# Shaping a minibinder against a mycobacterial CdiI immunity protein

Our target is a CdiI immunity protein domain-containing protein from Mycobacterium sp. 1245111.1, and we approach it with an 86-residue minibinder.

The target sequence, possibly one domain of the full protein: MLTDTEIDRVVHRFLNSPYCSDDYAVWPFERRLEGFLKHGGLANLADNGDAFAMIGERVMTYISRQRPRGRG

The starting design: GPKAEEYIKKILKLLEKEELSEEEFKKLKELAKKFVEEANEKEIEELLEVLHEKAKKSKGRQAQDYERARLYVASYRIRKRKRERQ

Predicted structure:
């Protein structure tokens, strides 16, 4: 269904969207992702729990690159 | 209900750890699945809000783990709603 390449494209679009900006910092992560998908013409992905989880986990992986050096 | 509340307690207890192992992440995902299967919409919203508040009060990896728990719960709710769609 969704290929790795397709997931990466959606993830990069989200990371560059207003939903990933400080304008939405008070929103919980999954609501920001849902809003992005629904308003970005990807409502079918927002209605697919497997796709939603795959996209969200990959976004969180990219965001975690800012993780404090807590790992030894 | 009482089963849903038991899953809430288990999820929150697991997330009190500063770091979760791969096995603990698998357990978290399974607990989120079971919780959504037992919970009504009000209970799901309650857990999502508690997880959000705890994420805001946390830093670093722990805050991310609370957000990851929210992602799992929301994802299973999407699957559940789709099965019940109607």
């Amino acid at each position: 269904m969704l290929t790795d390449t397709e997931i990466d494209r959606v993830v990069h679009r989200f990371l560059n969207s207003p939903y990933c900006s400080d304008d939405y910092a008070v929103w919980p992560f999954e609501r920001r992702l849902e809003g992005f998908l629904k308003h970005g013409g990807l409502a079918n992905l927002a209605d697919n729990g497997d796709a939603f989880a795959m996209i969200g986990e990959r976004v969180m992986t990219y965001i975690s690159r800012q993780r404090p050096r807590g790992r030894g | 209900g009482p089963k849903a509340e038991e899953y809430i307690k288990k999820i929150l207890k697991l997330l009190e750890k500063e770091e979760l192992s791969e096995e603990e992440f698998k357990k978290l995902k399974e607990l989120a699945k079971k919780f959504v299967e037992e919970a009504n919409e009000k209970e799901i919203e309650e857990l999502l809000e508690v997880l959000h508040e705890k994420a805001k009060k946390s830093k670093g990896r722990q805050a991310q783990d609370y957000e990851r728990a929210r992602l799992y719960v929301a994802s299973y709710r999407i699957r559940k709603r789709k099965r019940e769609r109607q």

The site is mostly helical. The target offers nonpolar surface at P28, F29, F52 and M60, small residues at G49, A53 and G56, and acidic side chains at E30, D47, D50 and E57.

The binder lays its fourth helix across this surface. Its L71 and I78 supply hydrophobic packing, Y72 hydrogen-bonds to target E57, and R70, R79 and R85 form salt bridges with target E30, D50 and D47, respectively. From helix 3, binder H52 rests on target P28.

Every structure and binding effect we discuss is computed, not measured. Each variant is built on the best design so far, the working design, and compared with it.

## E67->L / K82->Y

We begin with E67->L / K82->Y, both in helix 4, and the variant scores far below the starting design. Binder E67 normally packs against target F29 and hydrogen-bonds to its backbone, while K82 only grazes target D47. Leucine cannot make that hydrogen bond, which may matter. But the variant has no reliable placement on the target, and we cannot separate the two substitutions.

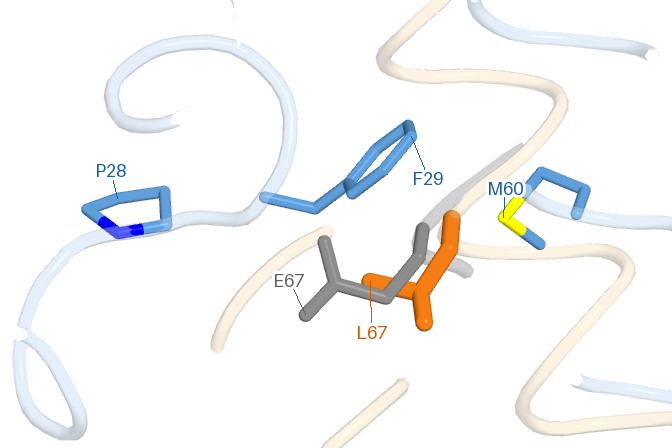
E67->L beside target P28, F29 and M60, with the old side chain in gray, the new one in orange and target residues in blue. Only one of the repeated predictions is pictured each time, with dashes for its possible hydrogen bonds; the text counts only contacts that most of the models share.

## R61->E / L71->Y

Next comes R61->E / L71->Y, again in helix 4, which is predicted to weaken binding sharply. Binder R61 has no stable contact, whereas L71 nestles among target F29, F52, G56 and E57. A larger ring with a hydroxyl could crowd that spot, though with two changes and no trustworthy pose this is only an inference.

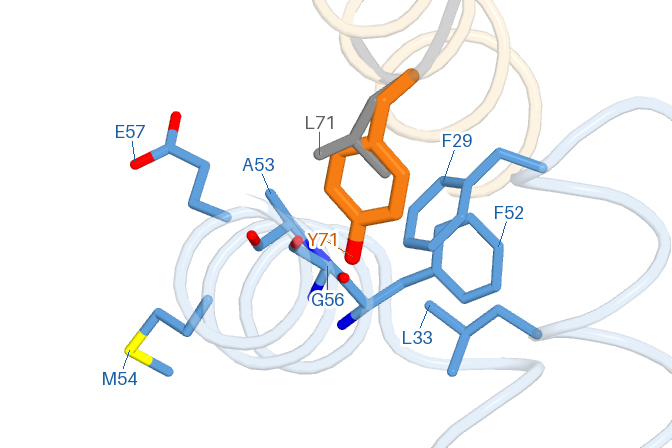
L71->Y, with the variant overlaid on the earlier pose, among target residues including F29, F52, G56 and E57.

## Q64->M

Q64->M, early in helix 4, scores above the working design. The binder's glutamine only brushes target M60 and S64, but methionine packs against M60. A flexible, nonpolar side chain plausibly makes a better neighbor for the target's methionine than a polar amide does. We carry M64 forward.

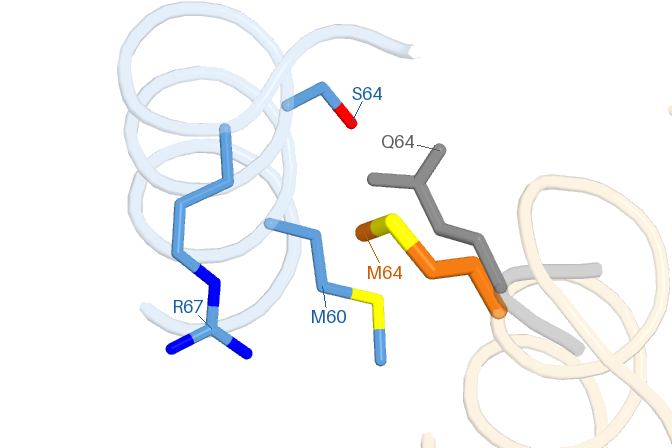
Q64->M near target M60, S64 and R67.

## K29->F / R70->K / I78->V

With K29->F / R70->K / I78->V, the score falls far below the working design. Binder K29, in helix 2, forms a salt bridge with target E57. In helix 4, R70 packs on target P28 and pairs with E30, and I78 covers target D47, N48, G49 and F52. The variant removes one charge and shortens two contacting side chains. Any of these could contribute, and no dependable pose emerges to tell us which.

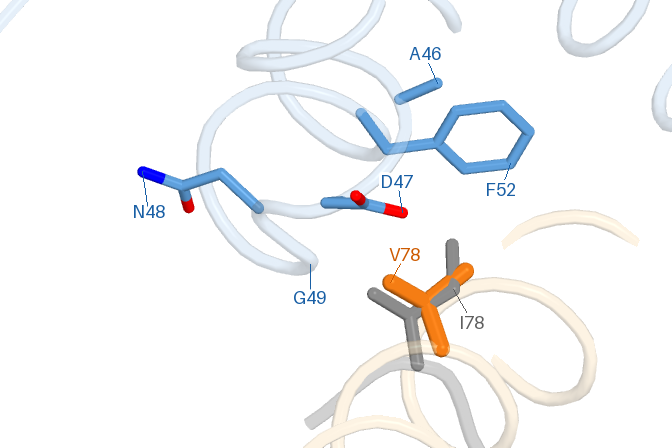
I78->V beside target A46, D47, N48, G49 and F52.

## S75->V

S75->V, midway along the binding face of helix 4, is predicted to weaken binding greatly. Valine still touches target A53, as serine does, but its neighbors suffer: binder L71 loses target E57, and R79 stops packing on target G49 and D50. The helices probably approach so closely here that a branched side chain wedges them apart.

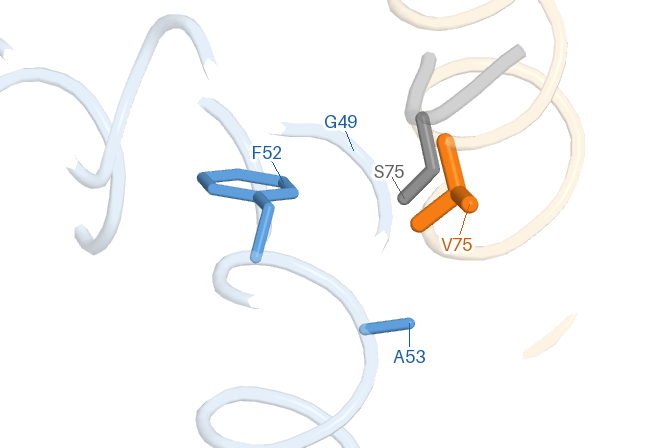
S75->V facing target G49, F52 and A53.

## K82->R

Late in helix 4, K82->R leaves the score about level. The binder's lysine skims target D47, and arginine skims D47 and N48. Elsewhere, target E57 trades its salt bridge with binder K29 for one with R68. Either positive residue seems adequate at this edge, and we keep lysine.

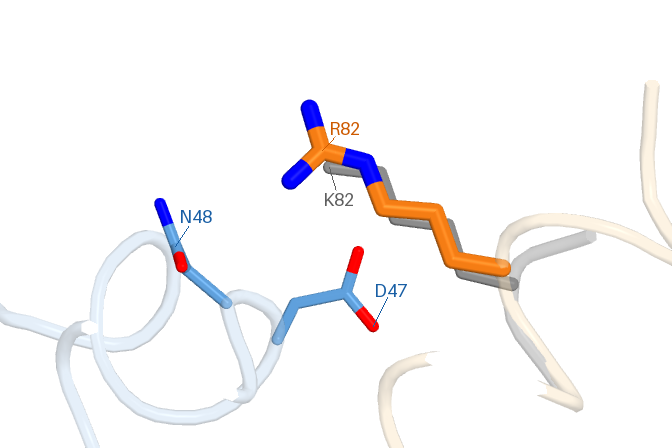
K82->R near target D47 and N48.

## E24->D

E24->D, in helix 2, makes no appreciable difference to predicted binding. Neither side chain holds a contact with the target, and the charge is preserved, so there is little for the interface to notice. The working design stays as it is.

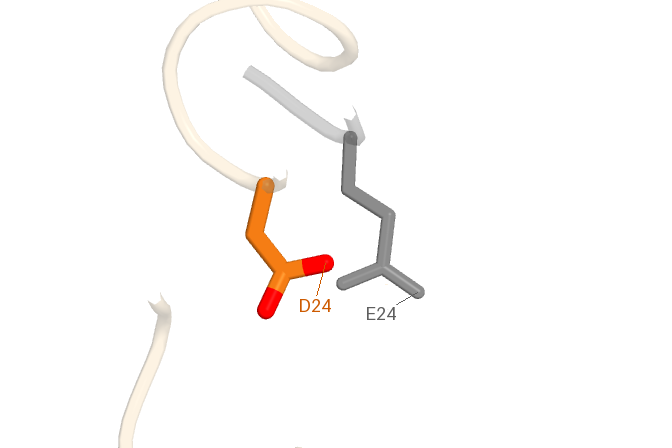
E24->D, with no target residue close enough to be drawn.

## I78->R

Back in helix 4, I78->R scores far below the working design. Arginine forms salt bridges with target E30 and E34, hydrogen-bonds to the backbone of A46 and still touches F52. However, it gives up isoleucine's packing on target D47, N48 and G49, and binder R85 loses its bridge to D47. New polar contacts apparently cannot replace a compact hydrophobic fit here, even on an acidic target.

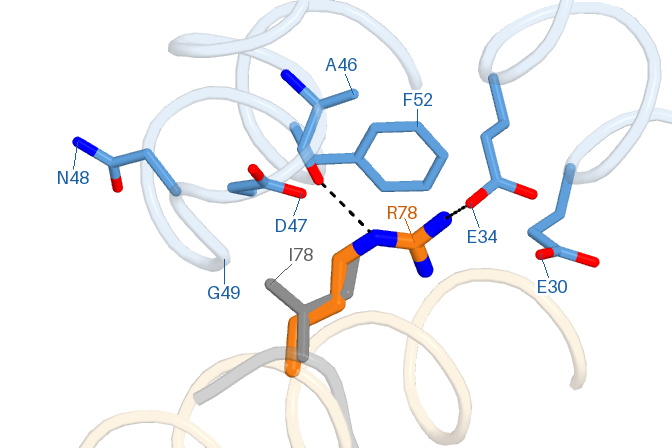
I78->R with target E30, E34, A46 through G49, and F52.

## Y72->M / I78->V

The helix 4 pair Y72->M / I78->V brings a large predicted weakening of binding. Methionine loses both the hydrogen bond and the packing that binder Y72 makes with target E57. Valine keeps target D47, N48 and G49 but, one carbon shorter than isoleucine, no longer reaches F52. Both losses look costly, although we cannot apportion the damage.

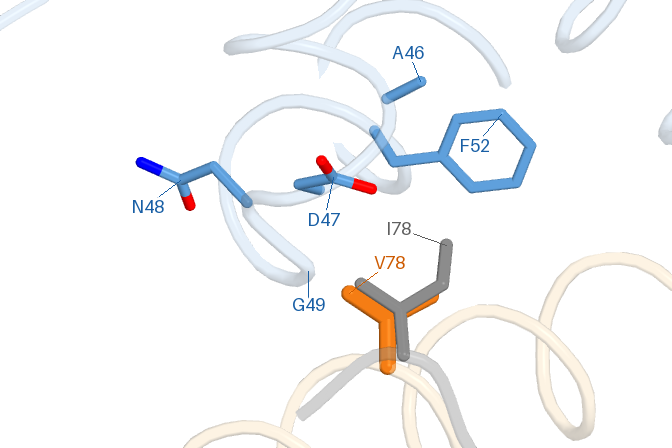
I78->V against target A46, D47, N48, G49 and F52.

## H52->R / L71->F

For H52->R / L71->F, the score lands well below the working design, and by a wide margin. Binder H52 in helix 3 ordinarily rests on target P28, and L71 in helix 4 on target F52, G56 and E57. The variant finds no convincing pose. Like the earlier tyrosine, phenylalanine may fit position 71 poorly, but losing the histidine ring could also be responsible.

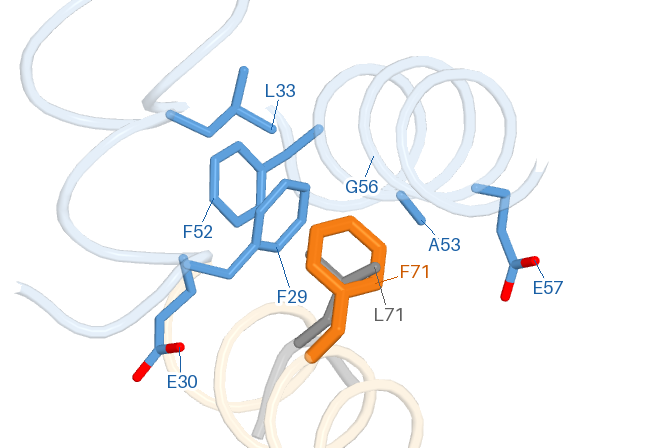
L71->F among target residues including F29, F52, A53, G56 and E57.

## K59->D / A74->G

K59->D / A74->G is predicted to weaken binding severely. Binder position 59, in a loop, has no lasting contact before or after. In helix 4, glycine removes the methyl group that touches target E30, and binder R79 also loses its packing on target G49 and D50. Glycine may loosen the helix, while aspartate adds negative charge against an acidic site. Neither effect is isolated.

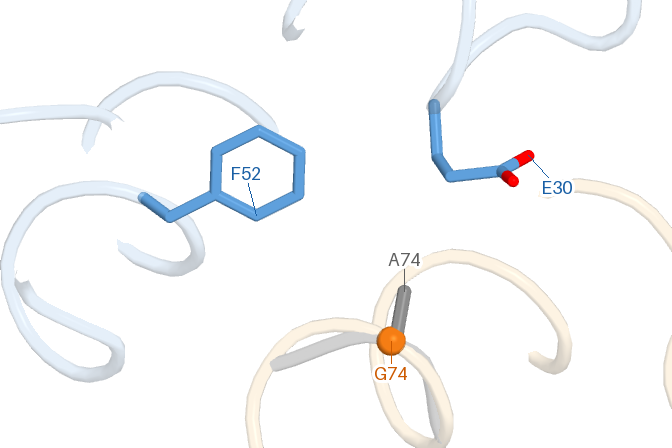
A74->G near target E30 and F52.

## M64->Y / A74->R

M64->Y / A74->R, both in helix 4, scores far below the working design. It replaces the binder methionine that packs on target M60 and the alanine beside target E30. Arginine might look like a natural partner for that glutamate, yet the complex cannot be modelled with confidence. Added bulk at either position is a possible cause.

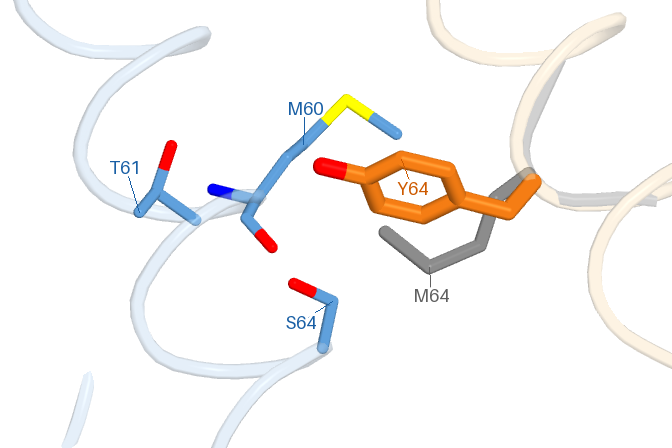
M64->Y near target M60, T61 and S64.

## F25->K / V73->I

F25->K / V73->I, in helices 2 and 4, is predicted to strengthen binding. Neither position makes a steady target contact, before or after. Binder S75 gains packing on target G49, while K29 loses its bridge to target E57 and R79 its packing on target D50. These shifts do not clearly explain the gain, which may be an indirect effect on the binder's helices. Both substitutions enter the working design.

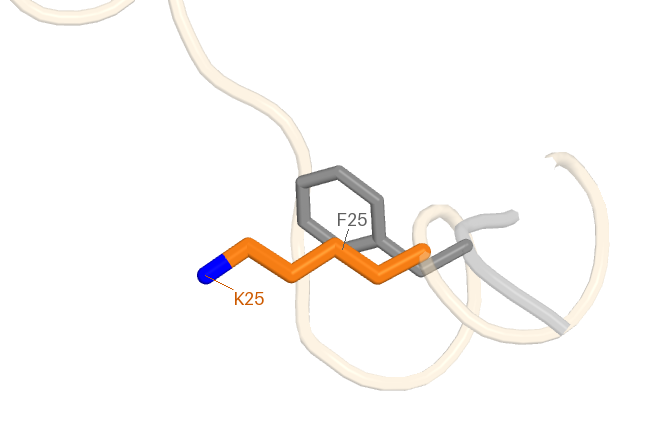
F25->K, with no target residue near enough to be shown.

## R61->E

Now R61->E appears alone, and scores about the same as the working design. At the start of helix 4, binder R61 by now packs on target R69. Glutamate instead hydrogen-bonds to target S64. The backbone of binder G60 also gains a hydrogen bond to target R67, while L71 loses target A53.

This tolerance points toward L71->Y as the problem in the earlier pair, although the background has since changed. We retain R61.

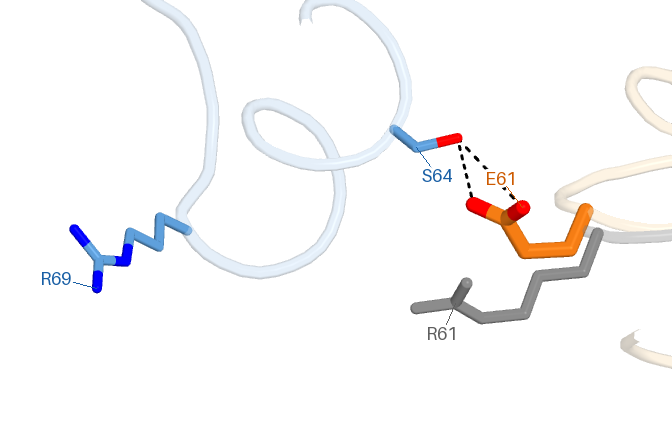
R61->E beside target S64 and R69.

## E6->K / D65->N / R79->K

The combination E6->K / D65->N / R79->K scores above the working design. Binder position 6 in helix 1 and position 65 in helix 4 remain without regular target contacts. Further along helix 4, K79 preserves arginine's salt bridge with target D50 and adds packing on G49 and D50. Binder K29 also regains its bridge to target E57.

Lysine may fit more snugly, and removing two acidic residues may suit this negative surface, but no single substitution can take the credit. We keep all three.

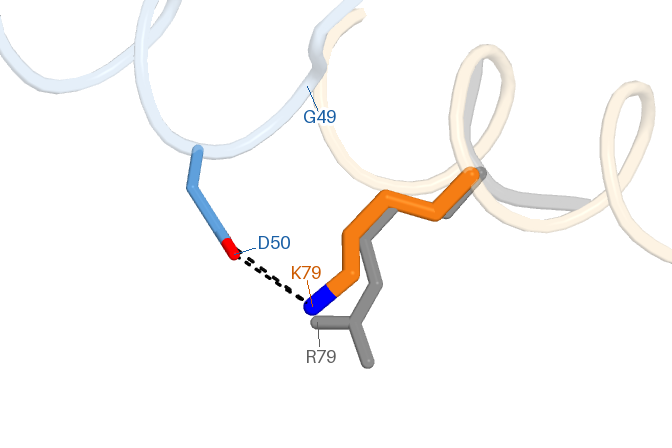
R79->K beside target G49 and D50.

## L71->V / R77->V / I78->E

L71->V / R77->V / I78->E, all in helix 4, is predicted to weaken binding drastically. Binder R77 has no persistent contact, but L71 packs on target F52, A53, G56 and E57, and I78 on target D47, N48, G49 and F52. Valine shortens one hydrophobic contact, and glutamate would put a negative charge near D47 at the other. With no credible pose, these explanations remain conjecture.

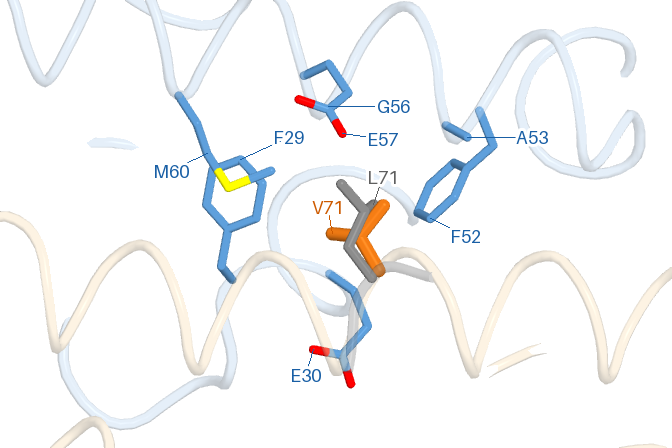
L71->V among target residues including F29, F52, A53, G56 and E57.

## The resulting design

The best design carries E6->K / F25->K / Q64->M / D65->N / V73->I / R79->K. It scores far above the start, and its interface is predicted with confidence.

Its sequence: GPKAEKYIKKILKLLEKEELSEEEKKKLKELAKKFVEEANEKEIEELLEVLHEKAKKSKGRQAMNYERARLYIASYRIKKRKRERQ

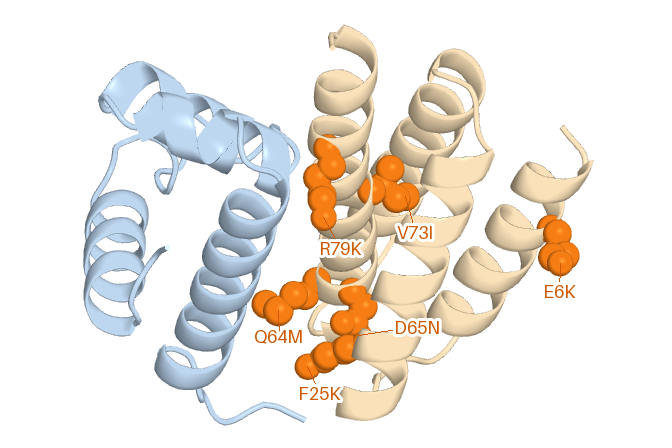
The whole final complex, with the target in pale blue, the binder in pale orange and side chains that differ from the start as orange spheres.

## What this target wants

The predictions favor a helix with well-fitted nonpolar side chains: binder L71 over target F52, A53, G56 and E57, I78 over target D47 through G49 and F52, and M64 against target M60 and I63. Between the leucine and isoleucine, they favor a small serine at binder position 75, facing target G49 and A53.

Around this core, the favored design meets the target's acids with positive residues: binder R70 with E30, K79 with D50, R85 with D47 and, less consistently, K29 with E57. It also keeps the hydrogen bonds from binder Y72 to target E57 and from E67 to the backbone of target F29, along with H52 on target P28.

The clearest things to avoid, according to single substitutions, are a branched valine at binder position 75 and a long, charged arginine at 78. Replacing L71, A74, E67, R70 or Y72 also looks risky, although that evidence comes only from combined changes. Peripheral binder positions 24, 61 and 82 tolerate the substitutions tested alone. In these predictions, extra contacts do not pay when they disturb the close fit of the binding helix.